The starting design is a 76-residue helical minibinder directed at a DUF4442 domain-containing protein from Bdellovibrionota.

Target: MKFAFNLIDKLMKNPTTMNLMALNKVLTVGIAFNAPHGFKIKEISEDNVRISLPNRKLNHNHLGGIHACAMATVGEYCAGMSLLKTFGASKYRLILSDLHVKYTYQGRSDLEGSCSPRQIDQTAVKKVLETDGKYLQKLETQIRDKNGKDVALVTTTWQLKSWDQVKTLS

Starting design: SMAAYEREFDAFARELVDEVGPGNMTRTPRLLAALVYLYVAGGENLSDFDLDDDERAKVAELSEVARERLARYRGQ

In silico complex, binder last:
Amino acid sequence: MKFAFNLIDKLMKNPTTMNLMALNKVLTVGIAFNAPHGFKIKEISEDNVRISLPNRKLNHNHLGGIHACAMATVGEYCAGMSLLKTFGASKYRLILSDLHVKYTYQGRSDLEGSCSPRQIDQTAVKKVLETDGKYLQKLETQIRDKNGKDVALVTTTWQLKSWDQVKTLS
Amino acid sequence: SMAAYEREFDAFARELVDEVGPGNMTRTPRLLAALVYLYVAGGENLSDFDLDDDERAKVAELSEVARERLARYRGQ
């Protein structure tokens, strides 16, 4: 498993088209819940994590639009990958503590989530982890359709803990 | 394109999984296939990964087979 984290980190550090393809394949293995949805990371940079949510039957609700929970899932994925891009795959234990979605338009096309890692104040995170042993990071991810229309806003709150502190207690 | 890489990887990984076999160095054959693909097709440096001696030997062994399979897929 250690080499899996090294592979993920290397692919995120140099996110060429080939490396993003490989990253998507690796994460489909690592995050089985996401696999049926067909998510594809299109960009992972210091400024933006962009992940597509395809308009396919497995992602539809009973009315033929994109399922509300599929939007929540890709939003959570964008936010989690923003944290991994910022800190690396193995540095902190990341647990989702809160998920809130405001739906503002019907999803009738492929959708895309966008979350900026710039929302993360790395200095504040490191400082609070040193003093408190945990940090709560809120991240916003905007879901848009193929025409750029805002469809939903996914707000996630993440509990970050240092693995070193966890290992010290065991 | 990403789709072109996906098609090449899927063809490559299917054949490589048959060569890996069950119960060897990894329980996630697709993860190993991804590393071998990046090495063979992408020119990645294996020293950048935290591989032990057994993992490194297995990657080298599979890479010889993988180069032939990739050349065949590409029509070379």
């Amino acid at each position: 498993m250690k080499f899996a984290f090294n592979l993920i980190d290397k692919l995120m550090k140099n996110p060429t088209t080939m490396n993003l393809m490989a990253l998507n394949k690796v994460l489909t293995v690592g995050i089985a819940f996401n696999a049926p949805h067909g998510f594809k990371i299109k960009e992972i940079s210091e400024d933006n994590v962009r992940i597509s949510l395809p308009n396919r039957k497995l992602n539809h609700n009973h009315l033929g639009g994109i399922h509300a929970c599929a939007m929540a899932t890709v939003g959570e994925y964008c936010a989690g990958m923003s944290l991994l891009k910022t800190f690396g795959a193995s540095k902190y234990r990341l647990i989702l503590s809160d998920l809130h979605v405001k739906y503002t338009y019907q999803g009738r096309s492929d959708l895309e989530g966008s979350c900026s890692p710039r929302q993360i104040d790395q200095t504040a995170v490191k400082k609070v982890l040193e003093t408190d042993g945990k940090y709560l990071q809120k991240l916003e991810t905007q879901i848009r359709d193929k025409n750029g229309k805002d469809v939903a806003l996914v707000t996630t709150t993440w509990q970050l803990k240092s693995w070193d502190q966890v290992k010290t207690l065991s | 394109s990403m789709a072109a890489y996906e098609r090449e990887f899927d063809a490559f990984a299917r054949e490589l999984v048959d060569e890996v076999g069950p119960g060897n160095m990894t329980r996630t054959p697709r993860l190993l296939a991804a590393l071998v693909y990046l090495y063979v097709a992408g020119g990645e440096n294996l020293s950048d990964f935290d591989l032990d001696d057994d993992e490194r030997a297995k990657v080298a062994e599979l890479s010889e087979v993988a180069r032939e399979r990739l050349a065949r897929y590409r029509g070379q």

The binder lays its first two helices and the following loop against a largely helical surface. On helix 1, Met2, Tyr5 and Phe9 gather around target Met21, while Glu6 and Asp10 form salt bridges with target Lys40 and Lys25. Helix 2 covers a hydrophobic stretch including target Phe3, Met18, Ala22 and Val26. In the loop, Glu44 and Asp48 pair with target Lys10, and Phe49 rests on target Leu7.

All structures and outcomes here are computed, and none is measured in the laboratory. Each step alters the parent sequence, meaning the best design so far.

## Step 1: E6Y, L31K

The E6Y/L31K variant is predicted to be far less able to bind, and no reliable pose emerges. The swaps remove the binder's salt bridge to target Lys40 and put a charge where Leu31 meets target Phe3 and Val26. Either could be responsible, and neither is kept.

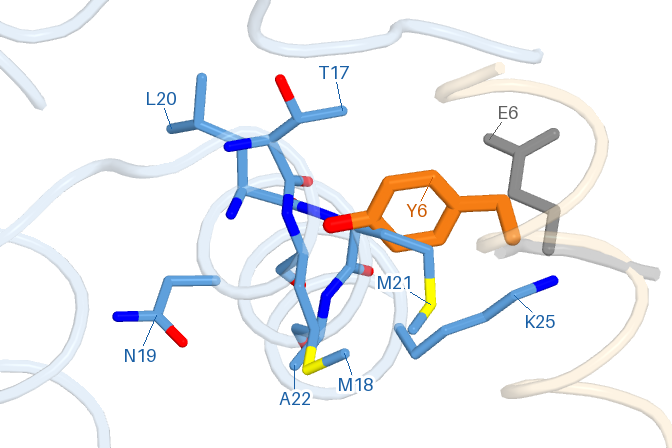
E6Y near target Met21 and Lys25, with the variant laid onto the earlier pose, the old side chain gray, the new one orange and target residues blue. Only one of the repeated predictions is pictured each time, with dashes for its possible hydrogen bonds; the text follows the consensus of the predictions, so the two can differ.

## Step 2: A34V, D50E

The A34V/D50E variant looks like a far better binder in the prediction and becomes the parent sequence. On helix 2, Ala34 only grazes target Val26, whereas the larger valine packs against both Ala22 and Val26, plausibly filling a hydrophobic gap. Loop position 50 stays in marginal contact. The contacts point toward Val34, but the swaps are not separated.

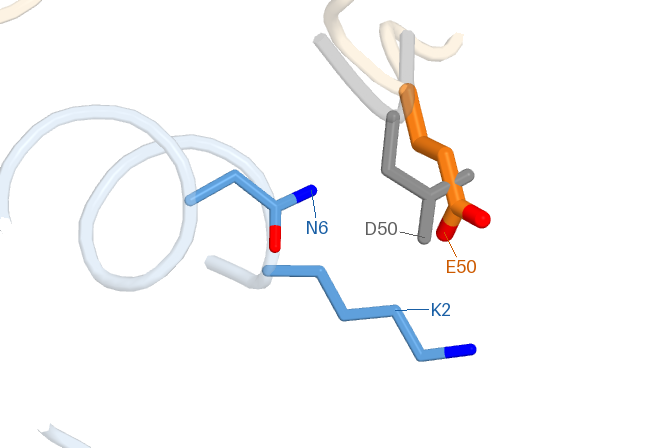
D50E beside target Lys2 and Asn6.

## Step 3: A4D, G42E

The A4D/G42E variant shows sharply reduced predicted binding, has no dependable pose and is dropped. Binder Ala4 has no steady target contact and Gly42 only brushes target Met18, so the contacts do not explain the loss.

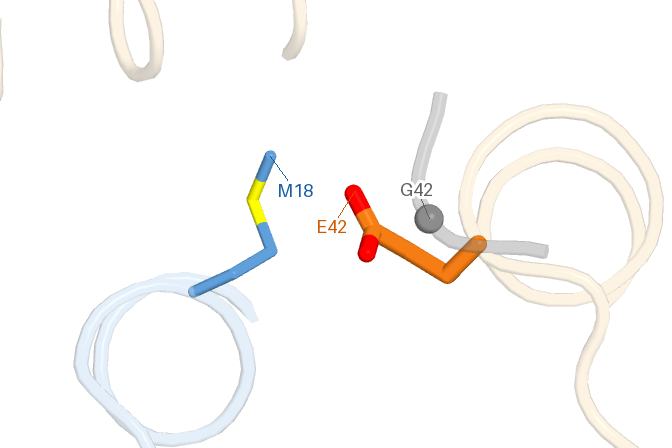
G42E beside target Met18.

## Step 4: E44L, E55S

E44L with E55S is predicted to disfavor binding, and the parent sequence stands. Binder Leu44 still lies against target Lys10 but cannot form the salt bridge. On helix 3, the short Ser55 gives up packing on target Phe3, as does binder Leu32. Either region could account for the decline.

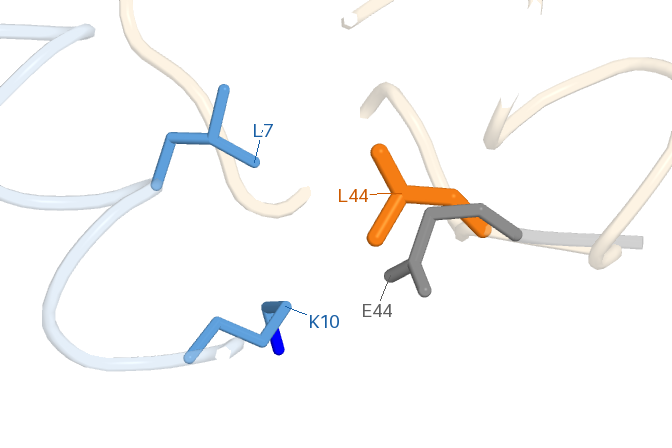
E44L with target Leu7 and Lys10.

## Step 5: D18E, R30Q

Applied to the parent sequence, D18E and R30Q lower predicted binding and are discarded. Binder position 18 stays off the interface. Gln30 keeps the arginine's contact with target Val29 and adds a hydrogen bond to the target's Lys25 backbone. However, neighboring Arg27, Leu31 and Leu32 lose packing, which may outweigh that bond.

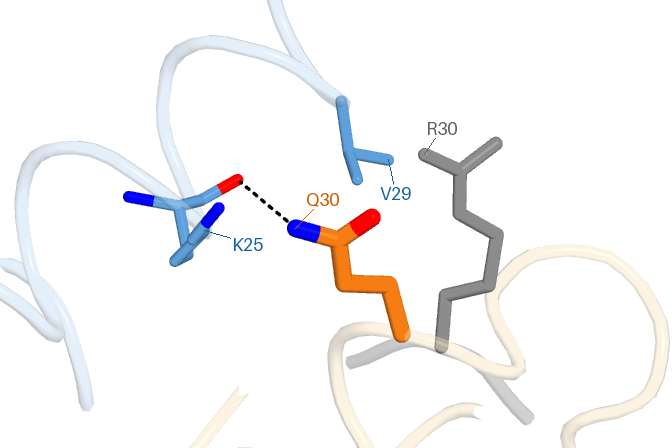
R30Q with target Lys25 and Val29.

## Step 6: A13E, P29F, G42E

The A13E/P29F/G42E variant is expected to be better able to bind, and all three swaps are carried forward. Binder positions 13 and 29 make no steady contact before or after. Glu42 now packs on target Met18, while Val34 reaches target Leu7 and Glu50 engages target Lys2 and Asn6. No single swap can be credited, but Glu42 appears tolerable, which shifts suspicion in step 3 toward A4D.

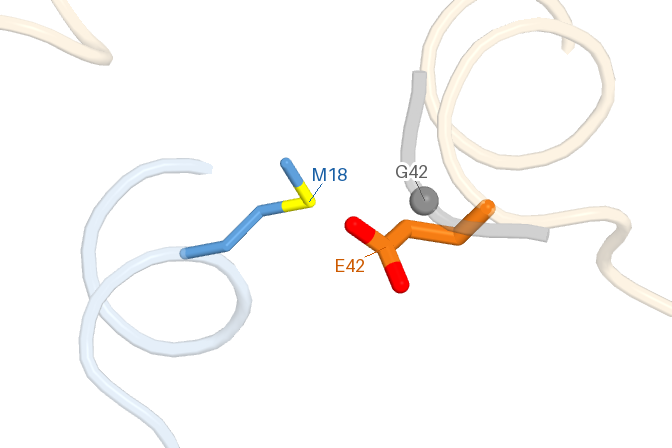
G42E next to target Met18.

## Step 7: V34A, E50D

The V34A/E50D variant looks like a far worse binder in the model, so Val34 and Glu50 stay. Alanine gives up packing on target Leu7, Ala22 and Val26. The shorter Asp50 loses the contact with target Lys2 and the backbone hydrogen bonds with target Phe3 and Asn6. This reversal of step 2 supports the pair's value without dividing the credit.

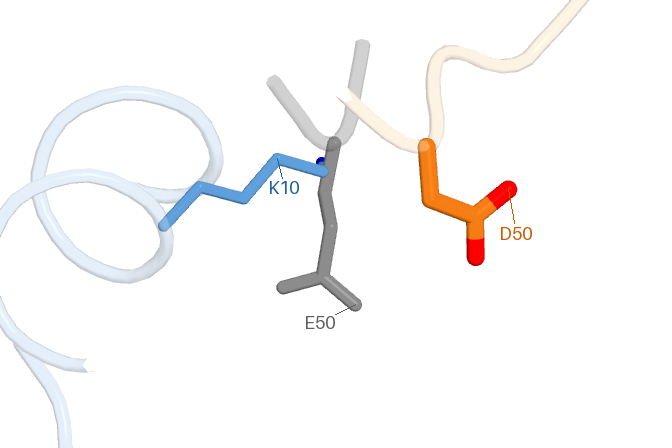
E50D near target Lys10, with the old binder laid onto the new pose.

## Step 8: E6D, Y37H, E44T

The E6D/Y37H/E44T variant shows reduced binding in the prediction and is set aside. Binder Asp6 preserves the salt bridge to target Lys40, but Thr44 loses the one to target Lys10. Tyr37 spans target Met18 and Met21, while the smaller, more polar histidine scarcely reaches Met18. Poorer coverage of these methionines is a plausible cause.

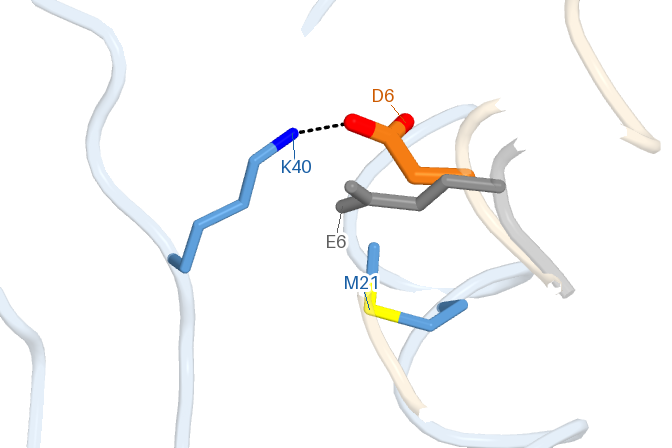
E6D with target Met21 and Lys40.

## Step 9: V36A, E44V

V36A with E44V is predicted to favor binding, giving a new parent sequence. Binder position 36 has no steady contact in either form, and Val44 leaves target Lys10 altogether. Meanwhile, binder Phe49 packs on that lysine and Ala41 on target Met18, so the gain may be indirect. The Glu44 salt bridge appears dispensable, which makes E55S the likelier problem in step 4.

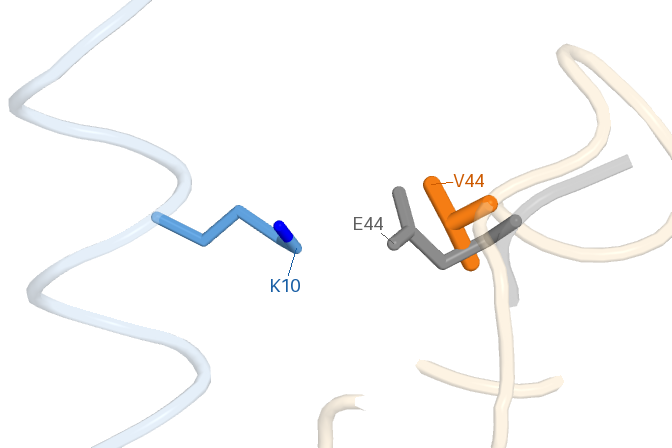
E44V near target Lys10.

## Step 10: M2E, V44I

Applied to the parent sequence, M2E and V44I are about neutral for predicted binding and are not adopted. Binder Glu2 keeps the methionine's contact with target Met21 but loses Leu20, while the longer Ile44 reaches target Lys10. Both positions may be tolerant, or the effects may cancel.

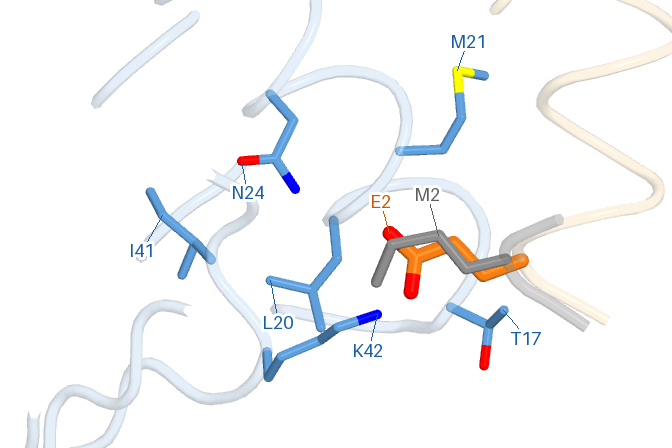
M2E near target Leu20, Met21 and Lys42.

## Step 11: L32V, Y37N

The L32V/Y37N variant is predicted to be much less able to bind, lacks a credible pose and is dropped. In the parent sequence, Leu32 packs on target Phe3 and Tyr37 on target Met18 and Met21. Both swaps shorten these side chains, and polar asparagine is probably a poor partner for the methionines.

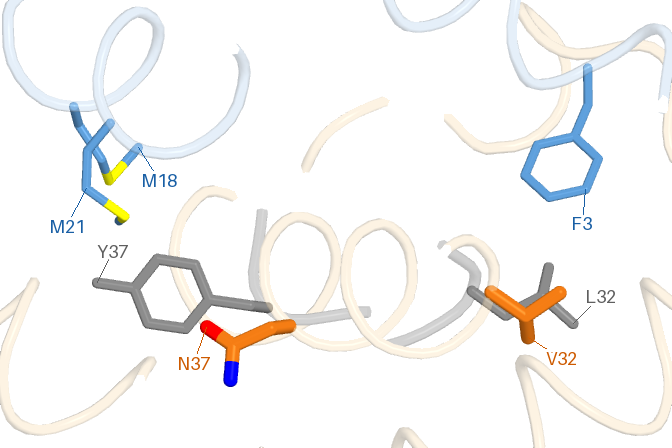
Y37N and L32V with target Phe3, Met18 and Met21.

## Step 12: E6I, R27W

The E6I/R27W variant looks like a far worse binder by prediction and is not retained. Binder Ile6 packs on target Met21 and Lys40 but cannot pair with the lysine's charge. Trp27 touches target Val29, as the arginine does. The lost salt bridge is the clearest change, although the bulky tryptophan may contribute.

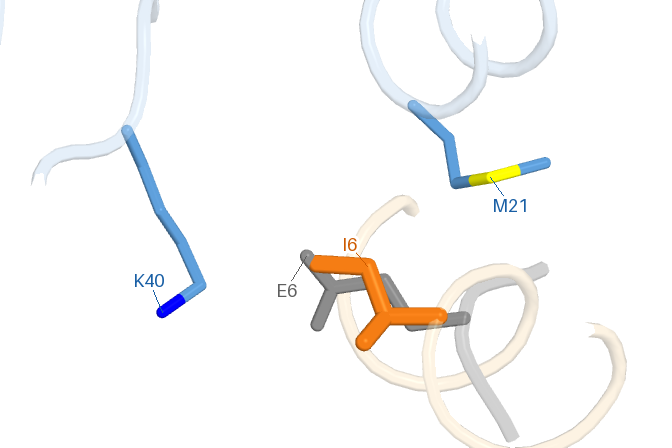
E6I with target Met21 and Lys40.

## Step 13: L32N, F49M

The L32N/F49M variant shows greatly reduced computed binding, leaving the parent sequence in place. Polar Asn32 nearly loses the leucine's contact with target Phe3. Binder Met49 touches target Asn6, Leu7 and Lys10 just as phenylalanine does, but Glu50 loses its hydrogen bond to target Asn6. Weaker cover of Phe3 or a looser loop could explain the result.

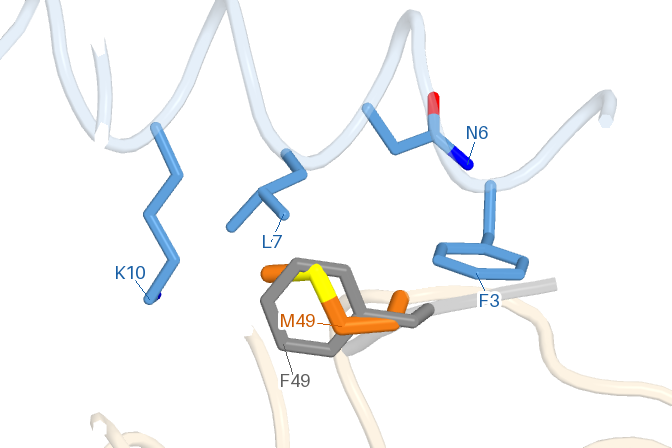
F49M with target Phe3, Asn6, Leu7 and Lys10.

## Step 14: S1E, Y5M

S1E with Y5M has a roughly neutral influence on predicted binding and is not taken up. The binder's first residue skims target Thr17 in either form. Met5 reproduces the tyrosine's packing on target Thr17, Met18 and Met21, suggesting that nonpolar bulk matters more here than an aromatic ring.

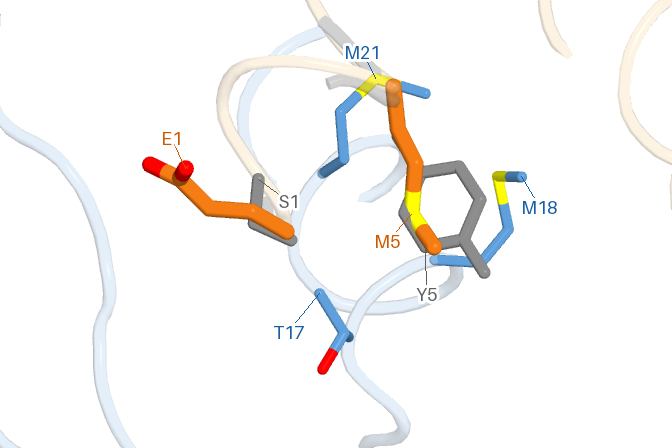
Y5M and S1E with target Thr17, Met18 and Met21.

## Step 15: E6L, E55D

Applied to the parent sequence, E6L and E55D weaken predicted binding and are discarded. Binder Leu6 trades the salt bridge for packing on target Met21, Lys25 and Lys40, and the shorter Asp55 hardly reaches target Phe3. Both losses echo earlier steps, and either may matter.

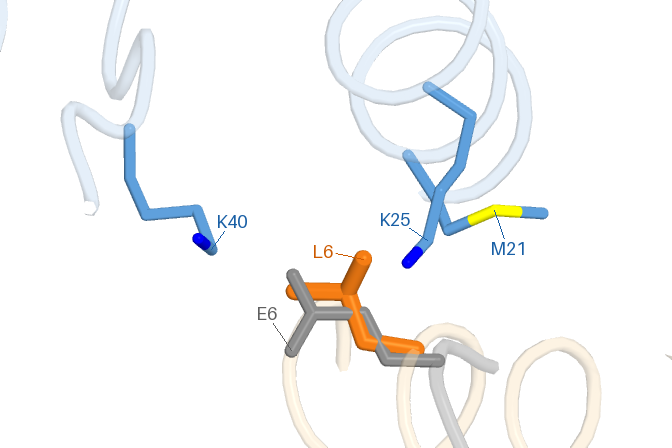
E6L with target Met21, Lys25 and Lys40.

## Step 16: S1Y, L35W

The S1Y/L35W variant is expected to be far less able to bind, yields no trustworthy pose and is dropped. Binder Ser1 is peripheral, and Leu35 lies just within reach of target Phe3 and Leu7. Tryptophan may be too large for that space, though this is only an inference.

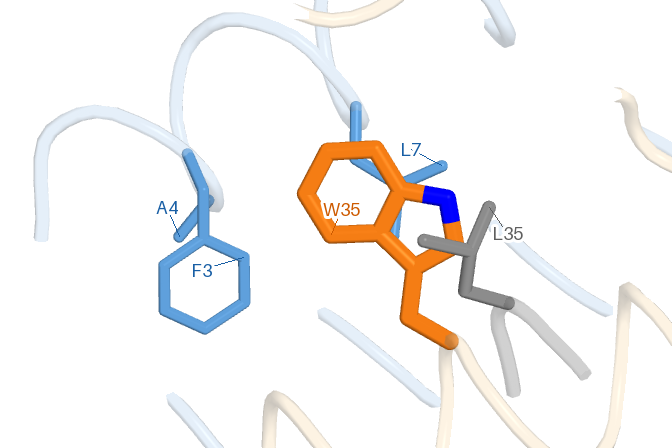
L35W near target Phe3, Ala4 and Leu7.

## Step 17: V34I, E42G

The V34I/E42G variant looks like neither a better nor a worse binder in the prediction, so the parent sequence stays. Binder Ile34 keeps target Val26 and exchanges Ala22 for Lys25, while Gly42 gives up target Met18. Position 34 seems to accept either branched side chain, and Glu42 appears nonessential.

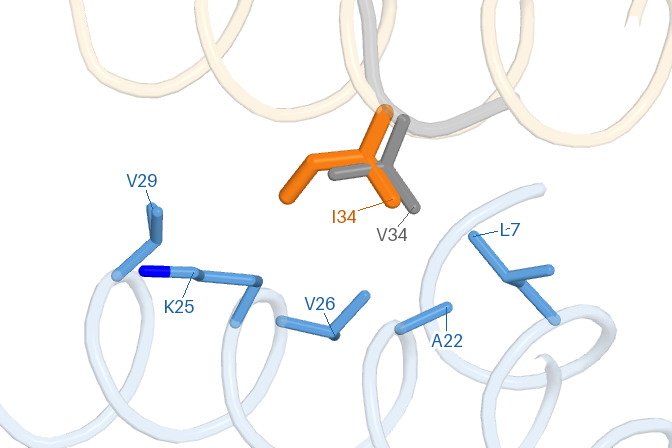
V34I with target Ala22, Lys25 and Val26.

## The final design and the target's preferences

The best design comes from step 9 and carries A13E, P29F, A34V, V36A, G42E, E44V and D50E. It has a confidently modelled interface and is predicted to bind far better than the start.

Final design: SMAAYEREFDAFERELVDEVGPGNMTRTFRLLAVLAYLYVAEGVNLSDFELDDDERAKVAELSEVARERLARYRGQ

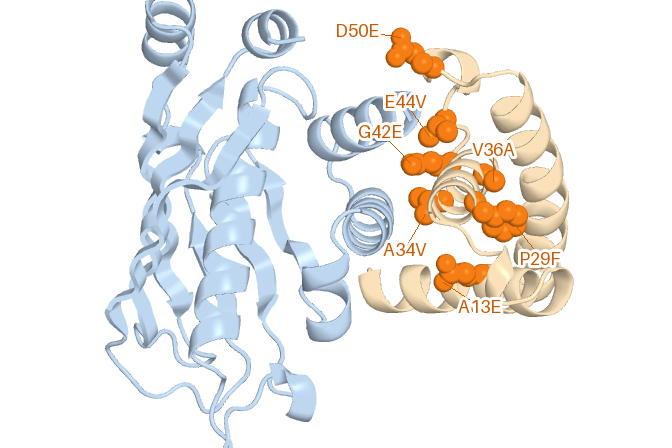
The final complex, with the target pale blue, the binder pale orange and side chains that differ from the start as orange spheres.

Because swaps always come in groups, each preference is an inference. The predictions favor continuous hydrophobic cover, with valine or isoleucine at binder position 34 against target Val26, and leucines at 31 and 32 against target Phe3. Target Met18 and Met21 suit large side chains, namely tyrosine at binder position 37 and tyrosine or methionine at 5.

Around this core, the predictions favor binder Glu6 paired with target Lys40, Phe49 and Glu50 beside target Asn6, and Glu55 reaching target Phe3. Binder Asp10 and Asp48 also form salt bridges but are never varied, and position 44 needs no charge.

The changes to avoid, on these predictions, are small or polar residues at binder positions 32 and 37, alanine at 34 with aspartate at 50, and hydrophobic replacements for Glu6. Aspartate at 4, lysine at 31 and tryptophan at 27 or 35 are also suspect.